The target is a putative nucleotidyltransferase from Oscillatoriaceae, shown here as a sequence that may be only one of its domains, and the binder is a three-helix minibinder of 69 residues.

Target sequence: MNELPLTELSTVAPQLHGKIPELKLLILFGSRARGDFQAQSDWDFAVLSDEKLNENSLKNNFHLTLETSNFLSELLGISSDKLDIVQLNRAGALISHFVARDGKLVYERETGEFERFCHRALLEKSDLQKIHHENLTTVHQFLNRWRA

Starting binder sequence: MEEEWEDFDESKKALVELIEEKKKEGPTKEEFEEYVKKLIKAIRYFDPPFYVFLKLVLEKLVEEFYKEQ

Everything reported below, structures and outcomes alike, was computed by a structural model rather than measured; the effects are plausible, but none has been verified.

The first variant carried three substitutions in the binder: Glu4→Met on helix 1, Ala42→Ile on helix 2 and Phe53→Val on helix 3. In the starting design, Glu4 had no lasting contact with the target, Ala42 rested against target Phe62, and Phe53 lay against target Phe142. The variant came out ahead in the prediction, and all three substitutions were carried forward. Met4 now reached target Thr138 and Phe142, Ile42 covered Phe62, Thr65 and Leu66, and Val53 touched Phe142 and Trp146. The binder's Asp7 lost its salt bridge with target Arg90, so the gain was not free. A likely reason is that more nonpolar side chain now met a largely nonpolar part of the target, though the three changes cannot be told apart.

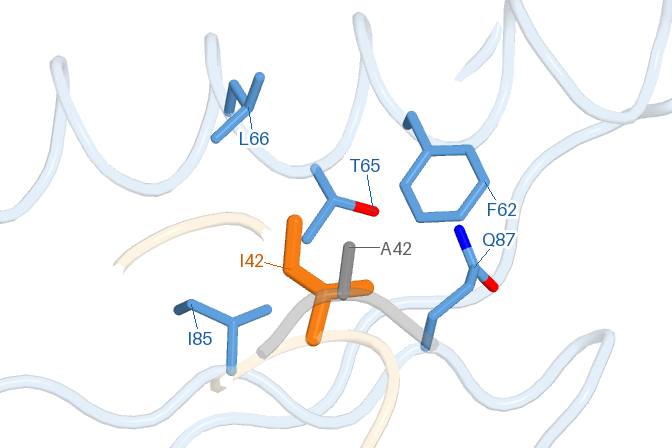
Close-up of Ala42→Ile, with the old side chain in gray, the new one in orange and target residues Phe62, Thr65, Leu66, Ile85 and Gln87 in blue. In every panel, a dashed line is a polar contact in that particular model; only those that persist from model to model count as bonds in the text.

Next, two helix 1 residues of the binder were changed together: Ser11→Asp and Glu21→Val. Ser11 made only slight contact with target Leu58. Glu21 did more, holding a salt bridge with target Lys59 and a hydrogen bond to His63. The pair was predicted to be severely damaging, and the running best stayed as it was. The model no longer settled on a clear placement for the binder, so there were no new contacts to read. Valine cannot pair with a lysine's charge, which may have contributed, but Asp11 changed at the same time.

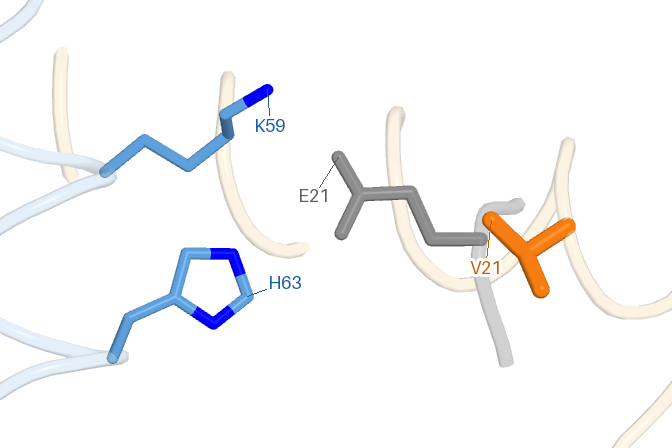
Close-up of Glu21→Val, with the variant laid onto the earlier design's pose, near target Lys59 and His63.

Attention then moved to the end of helix 2 and the loop after it, with Tyr45→Val and Phe46→Val. The binder's Tyr45 lay against target Val86 and Ile95, and its backbone hydrogen-bonded with the backbone of Gly92. Phe46 covered target Phe62 and Arg90. By the score this variant was far inferior, and neither substitution was kept. Again the binder had no well-defined position on the target. Two aromatic side chains had been replaced by much smaller ones, so lost contact area is a reasonable suspicion, shared between the two positions.

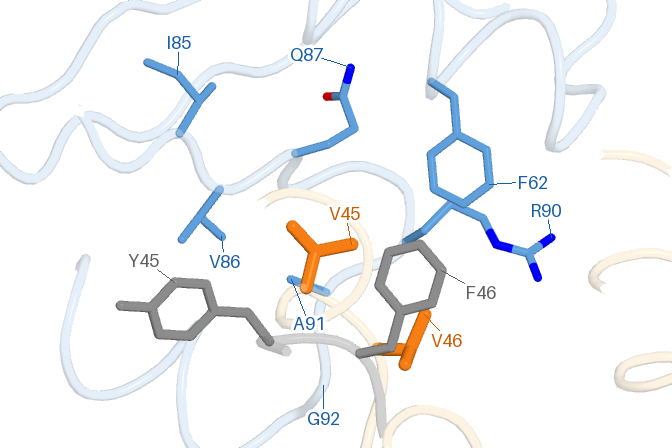
Close-up of Tyr45→Val and Phe46→Val, with target residues Phe62, Ile85, Val86, Gln87, Arg90, Ala91 and Gly92.

Asp7→Ile on helix 1 and Asp47→Leu in the loop between helices 2 and 3 were tried together. Asp7 had no lasting partner in the running best, while Asp47 lightly brushed the target's Arg90-to-Ala93 stretch. The variant came out behind in the prediction, and both aspartates stayed. Leu47 did settle against target Gly92, but Ile7 found nothing, and the binder's Glu10 lost its contact with target Leu58. Giving up a negative charge near Arg90 may have cost something, yet the contacts do not settle the matter.

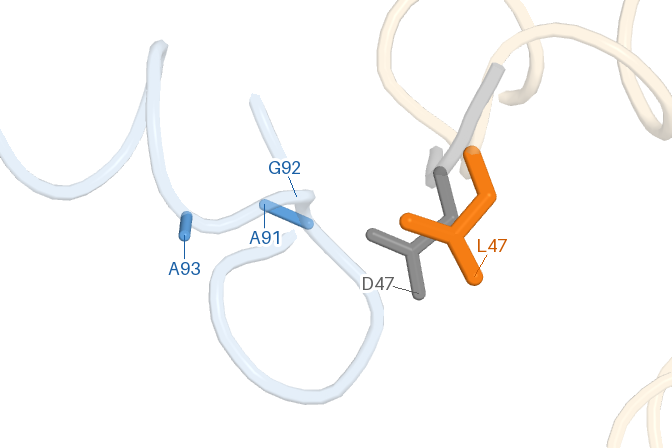
Close-up of Asp47→Leu, with target residues Ala91, Gly92 and Ala93.

Asp7→Ile returned in the next variant, now alongside Glu17→Tyr on helix 1 and Pro48→Trp at the start of helix 3. Glu17 held a salt bridge with target Lys59, and Pro48 sat against Asn135. The combination was predicted to be highly damaging, and the running best was unchanged. No dependable placement emerged. Tyrosine lacks the charge to answer Lys59, and tryptophan is far bulkier than proline; either could have hurt, and the variant does not say which.

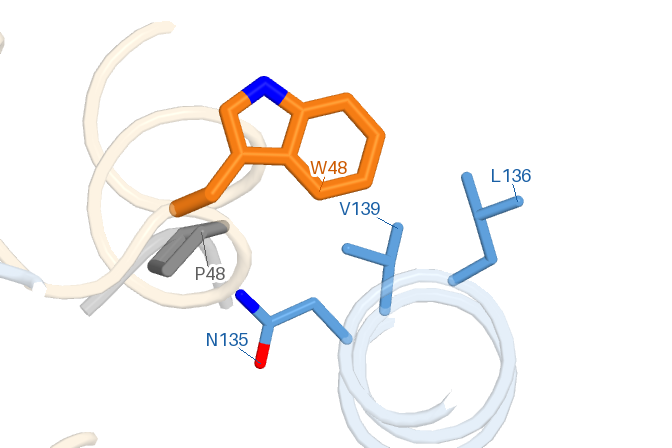
Close-up of Pro48→Trp, with target residues Asn135, Leu136 and Val139.

Positions 45 and 46 came up again, this time as Tyr45→Asn and Phe46→Arg. The old contacts were those already described: Tyr45 on target Val86 and Ile95 with its backbone bond to Gly92, and Phe46 on Phe62 and Arg90. This variant, too, fell far behind in the prediction and was set aside. The predicted complex lost its definition. Arg46 would have brought a positive charge toward target Arg90 in place of a nonpolar ring, a plausible source of trouble, although Asn45 also gave up an aromatic surface.

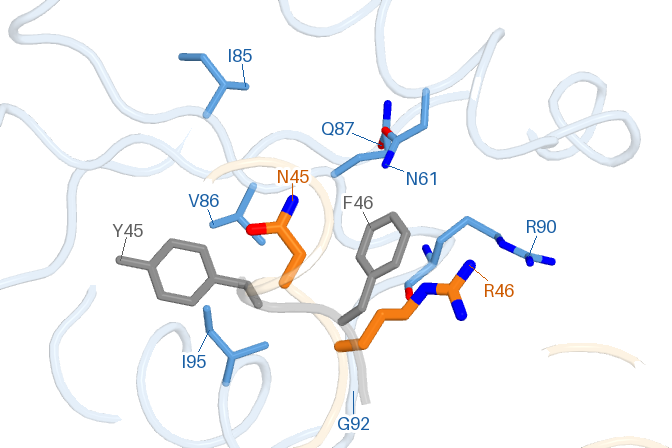
Close-up of Tyr45→Asn and Phe46→Arg, with target residues Asn61, Ile85, Val86, Gln87, Arg90, Gly92 and Ile95.

Three helix 1 substitutions followed: Glu2→Arg, Asp7→Ser and Glu21→Lys. Glu2 formed a salt bridge with target Arg145, Asp7 touched nothing steadily, and Glu21 was bonded to target Lys59 and His63. The set was much inferior by the score, and none of it was adopted. Here also the model gave no trustworthy arrangement. At positions 2 and 21 an attraction between opposite charges had been replaced by positive facing positive, which probably worked against the complex, with the share of each unknown.

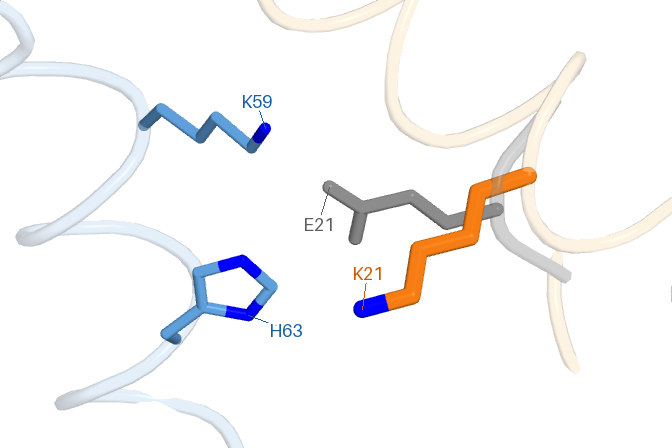
Close-up of Glu21→Lys, with target residues Lys59 and His63.

Tyr45→His was then made alone. Tyr45, near the end of helix 2, still lay on target Val86 and Ile95 and kept its backbone bond to Gly92. The substitution was predicted to be advantageous, and His45 joined the running best. It hydrogen-bonded to target Asp84, lay against Asp84 and Val86, and retained the backbone bond to Gly92, while the contact with Ile95 went. Two salt bridges elsewhere also disappeared, from the binder's Glu17 to Lys59 and from its Lys41 to Asp84. Histidine is a smaller, more polar aromatic, and that mix probably suits a spot with both an acid and a valine.

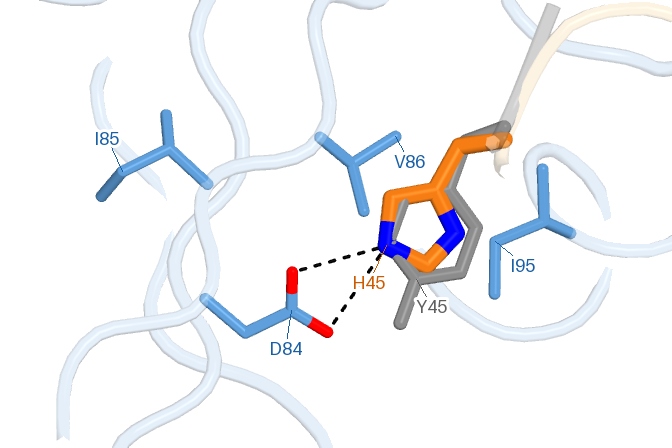
Close-up of Tyr45→His, with target residues Asp84, Ile85, Val86 and Ile95.

Three conservative changes were combined next: Glu21→Asp on helix 1, with Leu39→Phe and Ile43→Val on helix 2. Glu21 was engaged with target Lys59 and His63, Leu39 only grazed Phe62, and Ile43 rested on Phe62. Mild as they look, they came out far behind together, and the running best stood. This time the pose remained readable. Asp21 kept the salt bridge with Lys59 but lost the bond to His63, Phe39 gained contact with Phe62 and Leu66, Val43 stayed on Phe62, and the binder's Asp7 regained a salt bridge with Arg90. Aspartate's shorter side chain may explain the loss at His63, but the contacts do not account for so large a drop.

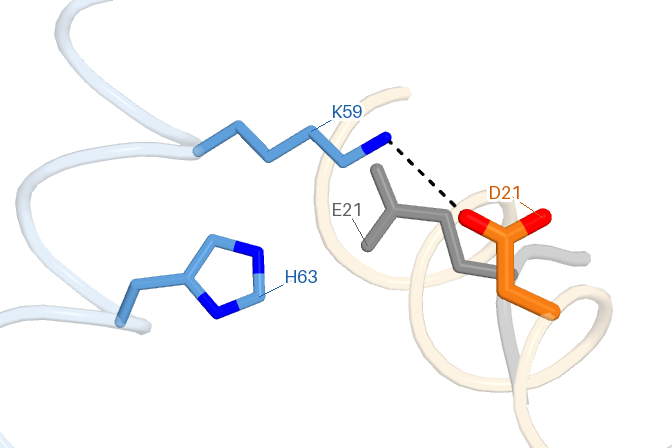
Close-up of Glu21→Asp, with target residues Lys59 and His63.

Val16→Thr on helix 1 was paired with Phe50→Leu on helix 3. Val16 had no steady contact with the target, and Phe50 lay against target Phe142. The variant was superior by the score, and both substitutions were carried forward. Leu50 still touched Phe142, and Thr16 remained without a partner. Elsewhere, the binder's Phe8 reached Trp146 and Glu17 recovered its salt bridge with Lys59. Leucine evidently supplies enough nonpolar surface for Phe142 in the model, but how much of the gain belongs to either change is open.

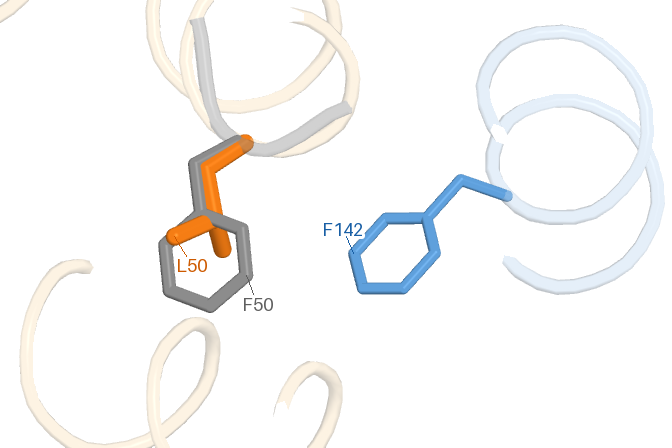
Close-up of Phe50→Leu, with target residue Phe142.

In the following variant, Glu25→Gln on helix 1 accompanied Arg44→Lys on helix 2. Glu25 had no lasting target contact; Arg44 held a salt bridge with target Asp84. The pair was predicted to be tolerated, landing level with the running best, which was left unchanged. Gln25 still touched nothing, and Lys44 made the same salt bridge. That fits simple charge pairing, since both arginine and lysine are positive.

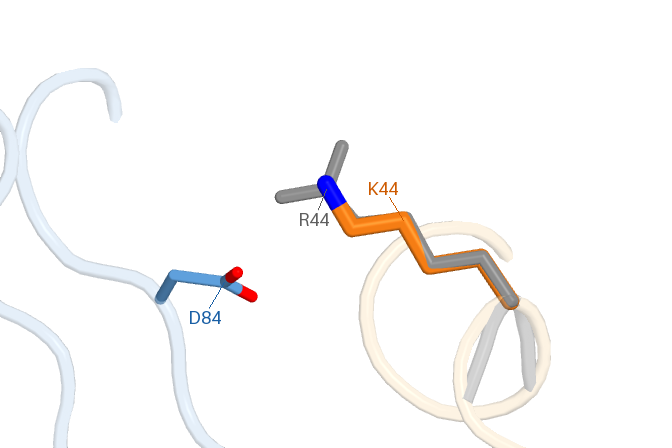
Close-up of Arg44→Lys, with target residue Asp84.

Leu18→Met on helix 1 was joined by Lys38→Arg and Arg44→Ala on helix 2. Leu18 covered target Lys59, Phe62 and His63, Lys38 lay along Leu66, and Arg44 was paired with Asp84. The variant proved inferior by the score and was not kept. Met18 held all of leucine's contacts, and Arg38 even added hydrogen bonds to the backbone of Leu66 and to Asn70. Ala44, however, touched nothing, and the binder's Glu21 lost its bond to His63. Losing the positive charge opposite Asp84 is a likely part of the cost.

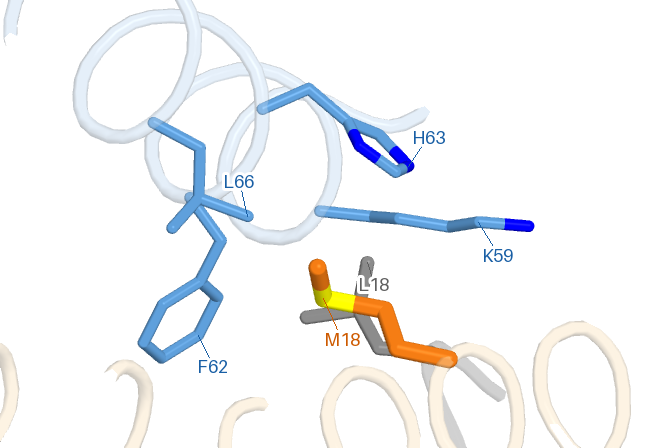
Close-up of Leu18→Met, with target residues Lys59, Phe62, His63 and Leu66.

Glu2→Lys on helix 1 and Lys41→His on helix 2 came next. Glu2 was in a salt bridge with target Arg145, and the side chain of Lys41 hydrogen-bonded to the backbone of target Asp81 and Leu83. Together they came out behind in the prediction, so Glu2 and Lys41 remained. Lys2 had no steady partner, His41 merely skimmed Asp84 and Ile85, and the binder's Phe8 and Leu50 both came away from Phe142. A lysine facing Arg145 sets like charges against each other, which may explain the empty contact at position 2.

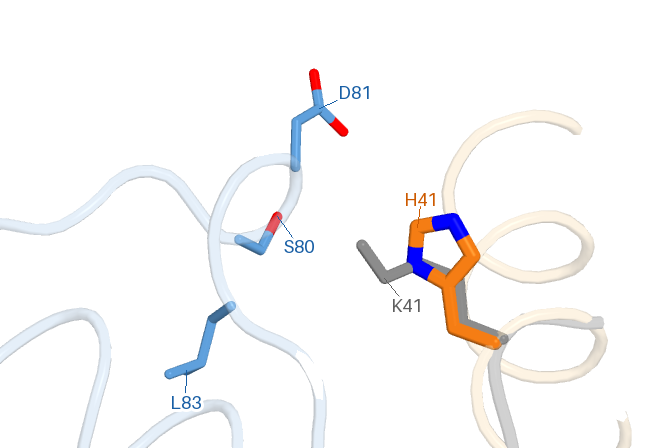
Close-up of Lys41→His, with target residues Ser80, Asp81 and Leu83.

Two residues with no steady target contact were then cut back to alanine: Lys22→Ala on helix 1 and Leu54→Ala on helix 3. The pair was predicted to be advantageous, and both alanines entered the running best. Neither touched the target. Around them, the binder's Met1 met Arg145 and Met4 extended to Thr138 and Val139, while Glu2 lost its salt bridge with Arg145, Trp5 left Arg145 and Phe8 left Phe142. These mixed shifts do not explain the improvement.

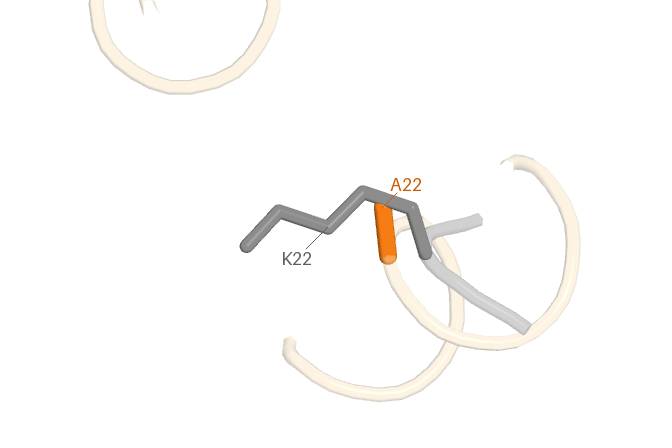
Close-up of Lys22→Ala, where no target residue is close enough to be drawn.

Glu21→Thr on helix 1 was combined with His45→Asn on helix 2. Glu21 was bonded to target Lys59 and His63; His45 was bonded to Asp84, lay on Val86 and shared a backbone bond with Gly92. The variant was far inferior by the score, and both original residues stayed. The binder's placement could not be predicted with any assurance. Threonine has no charge to offer Lys59 and asparagine no aromatic ring for Val86, so both sites are suspects.

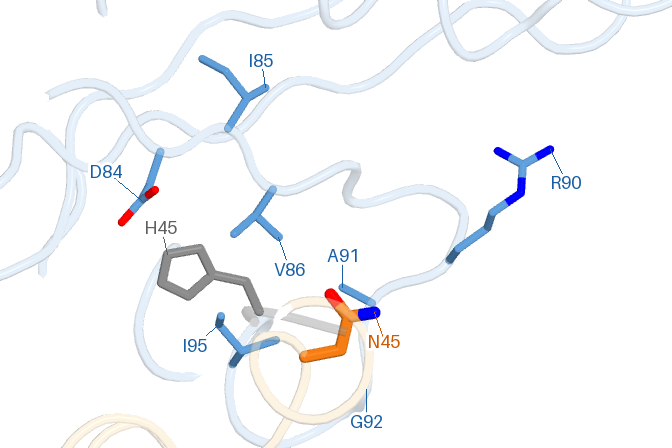
Close-up of His45→Asn, with target residues Asp84, Ile85, Val86, Arg90, Ala91, Gly92 and Ile95.

Another helix 1 set comprised Ala14→Trp, Glu17→Asp and Leu18→Trp. Ala14 fitted against target Leu58 and Lys59, Glu17 was paired with Lys59, and Leu18 lay on Lys59, Phe62 and His63. The three were predicted to be strongly damaging, and the running best was retained. No reliable pose came back. Two tryptophans are much larger than the alanine and leucine they replaced, so crowding is a fair guess, with Asp17 a possible contributor.

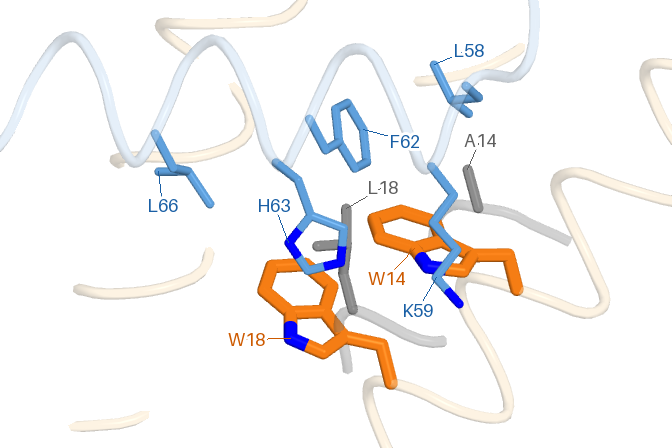
Close-up of Ala14→Trp and Leu18→Trp, with target residues Leu58, Lys59, Phe62, His63 and Leu66.

The overall best was therefore the design that gained Lys22→Ala and Leu54→Ala, which also carried Glu4→Met, Val16→Thr, Ala42→Ile, Tyr45→His, Phe50→Leu and Phe53→Val. It was predicted to be far superior to the starting design, with a confident interface.

Final binder sequence: MEEMWEDFDESKKALTELIEEAKKEGPTKEEFEEYVKKLIKIIRHFDPPLYVVAKLVLEKLVEEFYKEQ

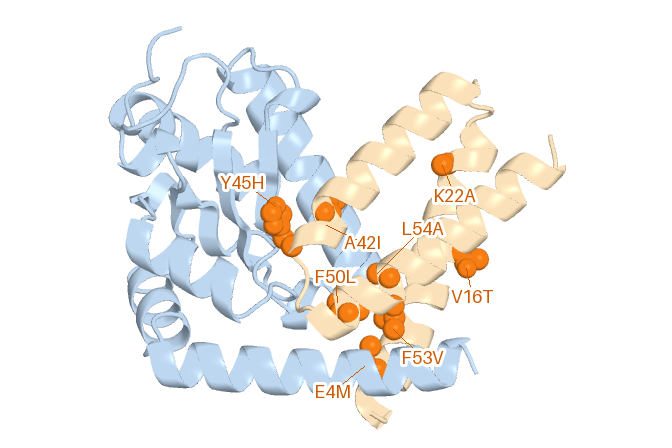
The whole final complex, with the target in pale blue, the binder in pale orange and the side chains that differ from the start shown as orange spheres.

Taken together, the predictions favor a binder that sets nonpolar side chains against the target's Leu58, Phe62, Leu66, Phe142 and Trp146, and places matched charges around them. Met4, Ile42, Leu50 and Val53 serve the first need, though each arrived with other changes. Ala14 and Leu18 are best left modest in size: tryptophan at both accompanied a collapse, while methionine at 18 kept the contacts in a variant that fell behind.

Among the charged positions, Glu21 looks valuable for Lys59 and His63. Valine, lysine, threonine and even aspartate there all appeared in variants that fell far behind, though never alone. Position 44 wants a positive charge for Asp84; lysine served as well as arginine, whereas alanine was part of a weaker variant. Lys41 is worth keeping for its reach to the target's backbone, and positive residues at position 2, facing Arg145, are better avoided.

The clearest lesson is at position 45, where histidine beat tyrosine on its own; valine and asparagine appeared only in failing combinations. Phe46 is prudently kept beside it, since valine and arginine fared badly there, always with position 45 altered too. Finally, residues away from the target can matter: alanine at 22 and 54 helped as a pair, for reasons the contacts leave unexplained.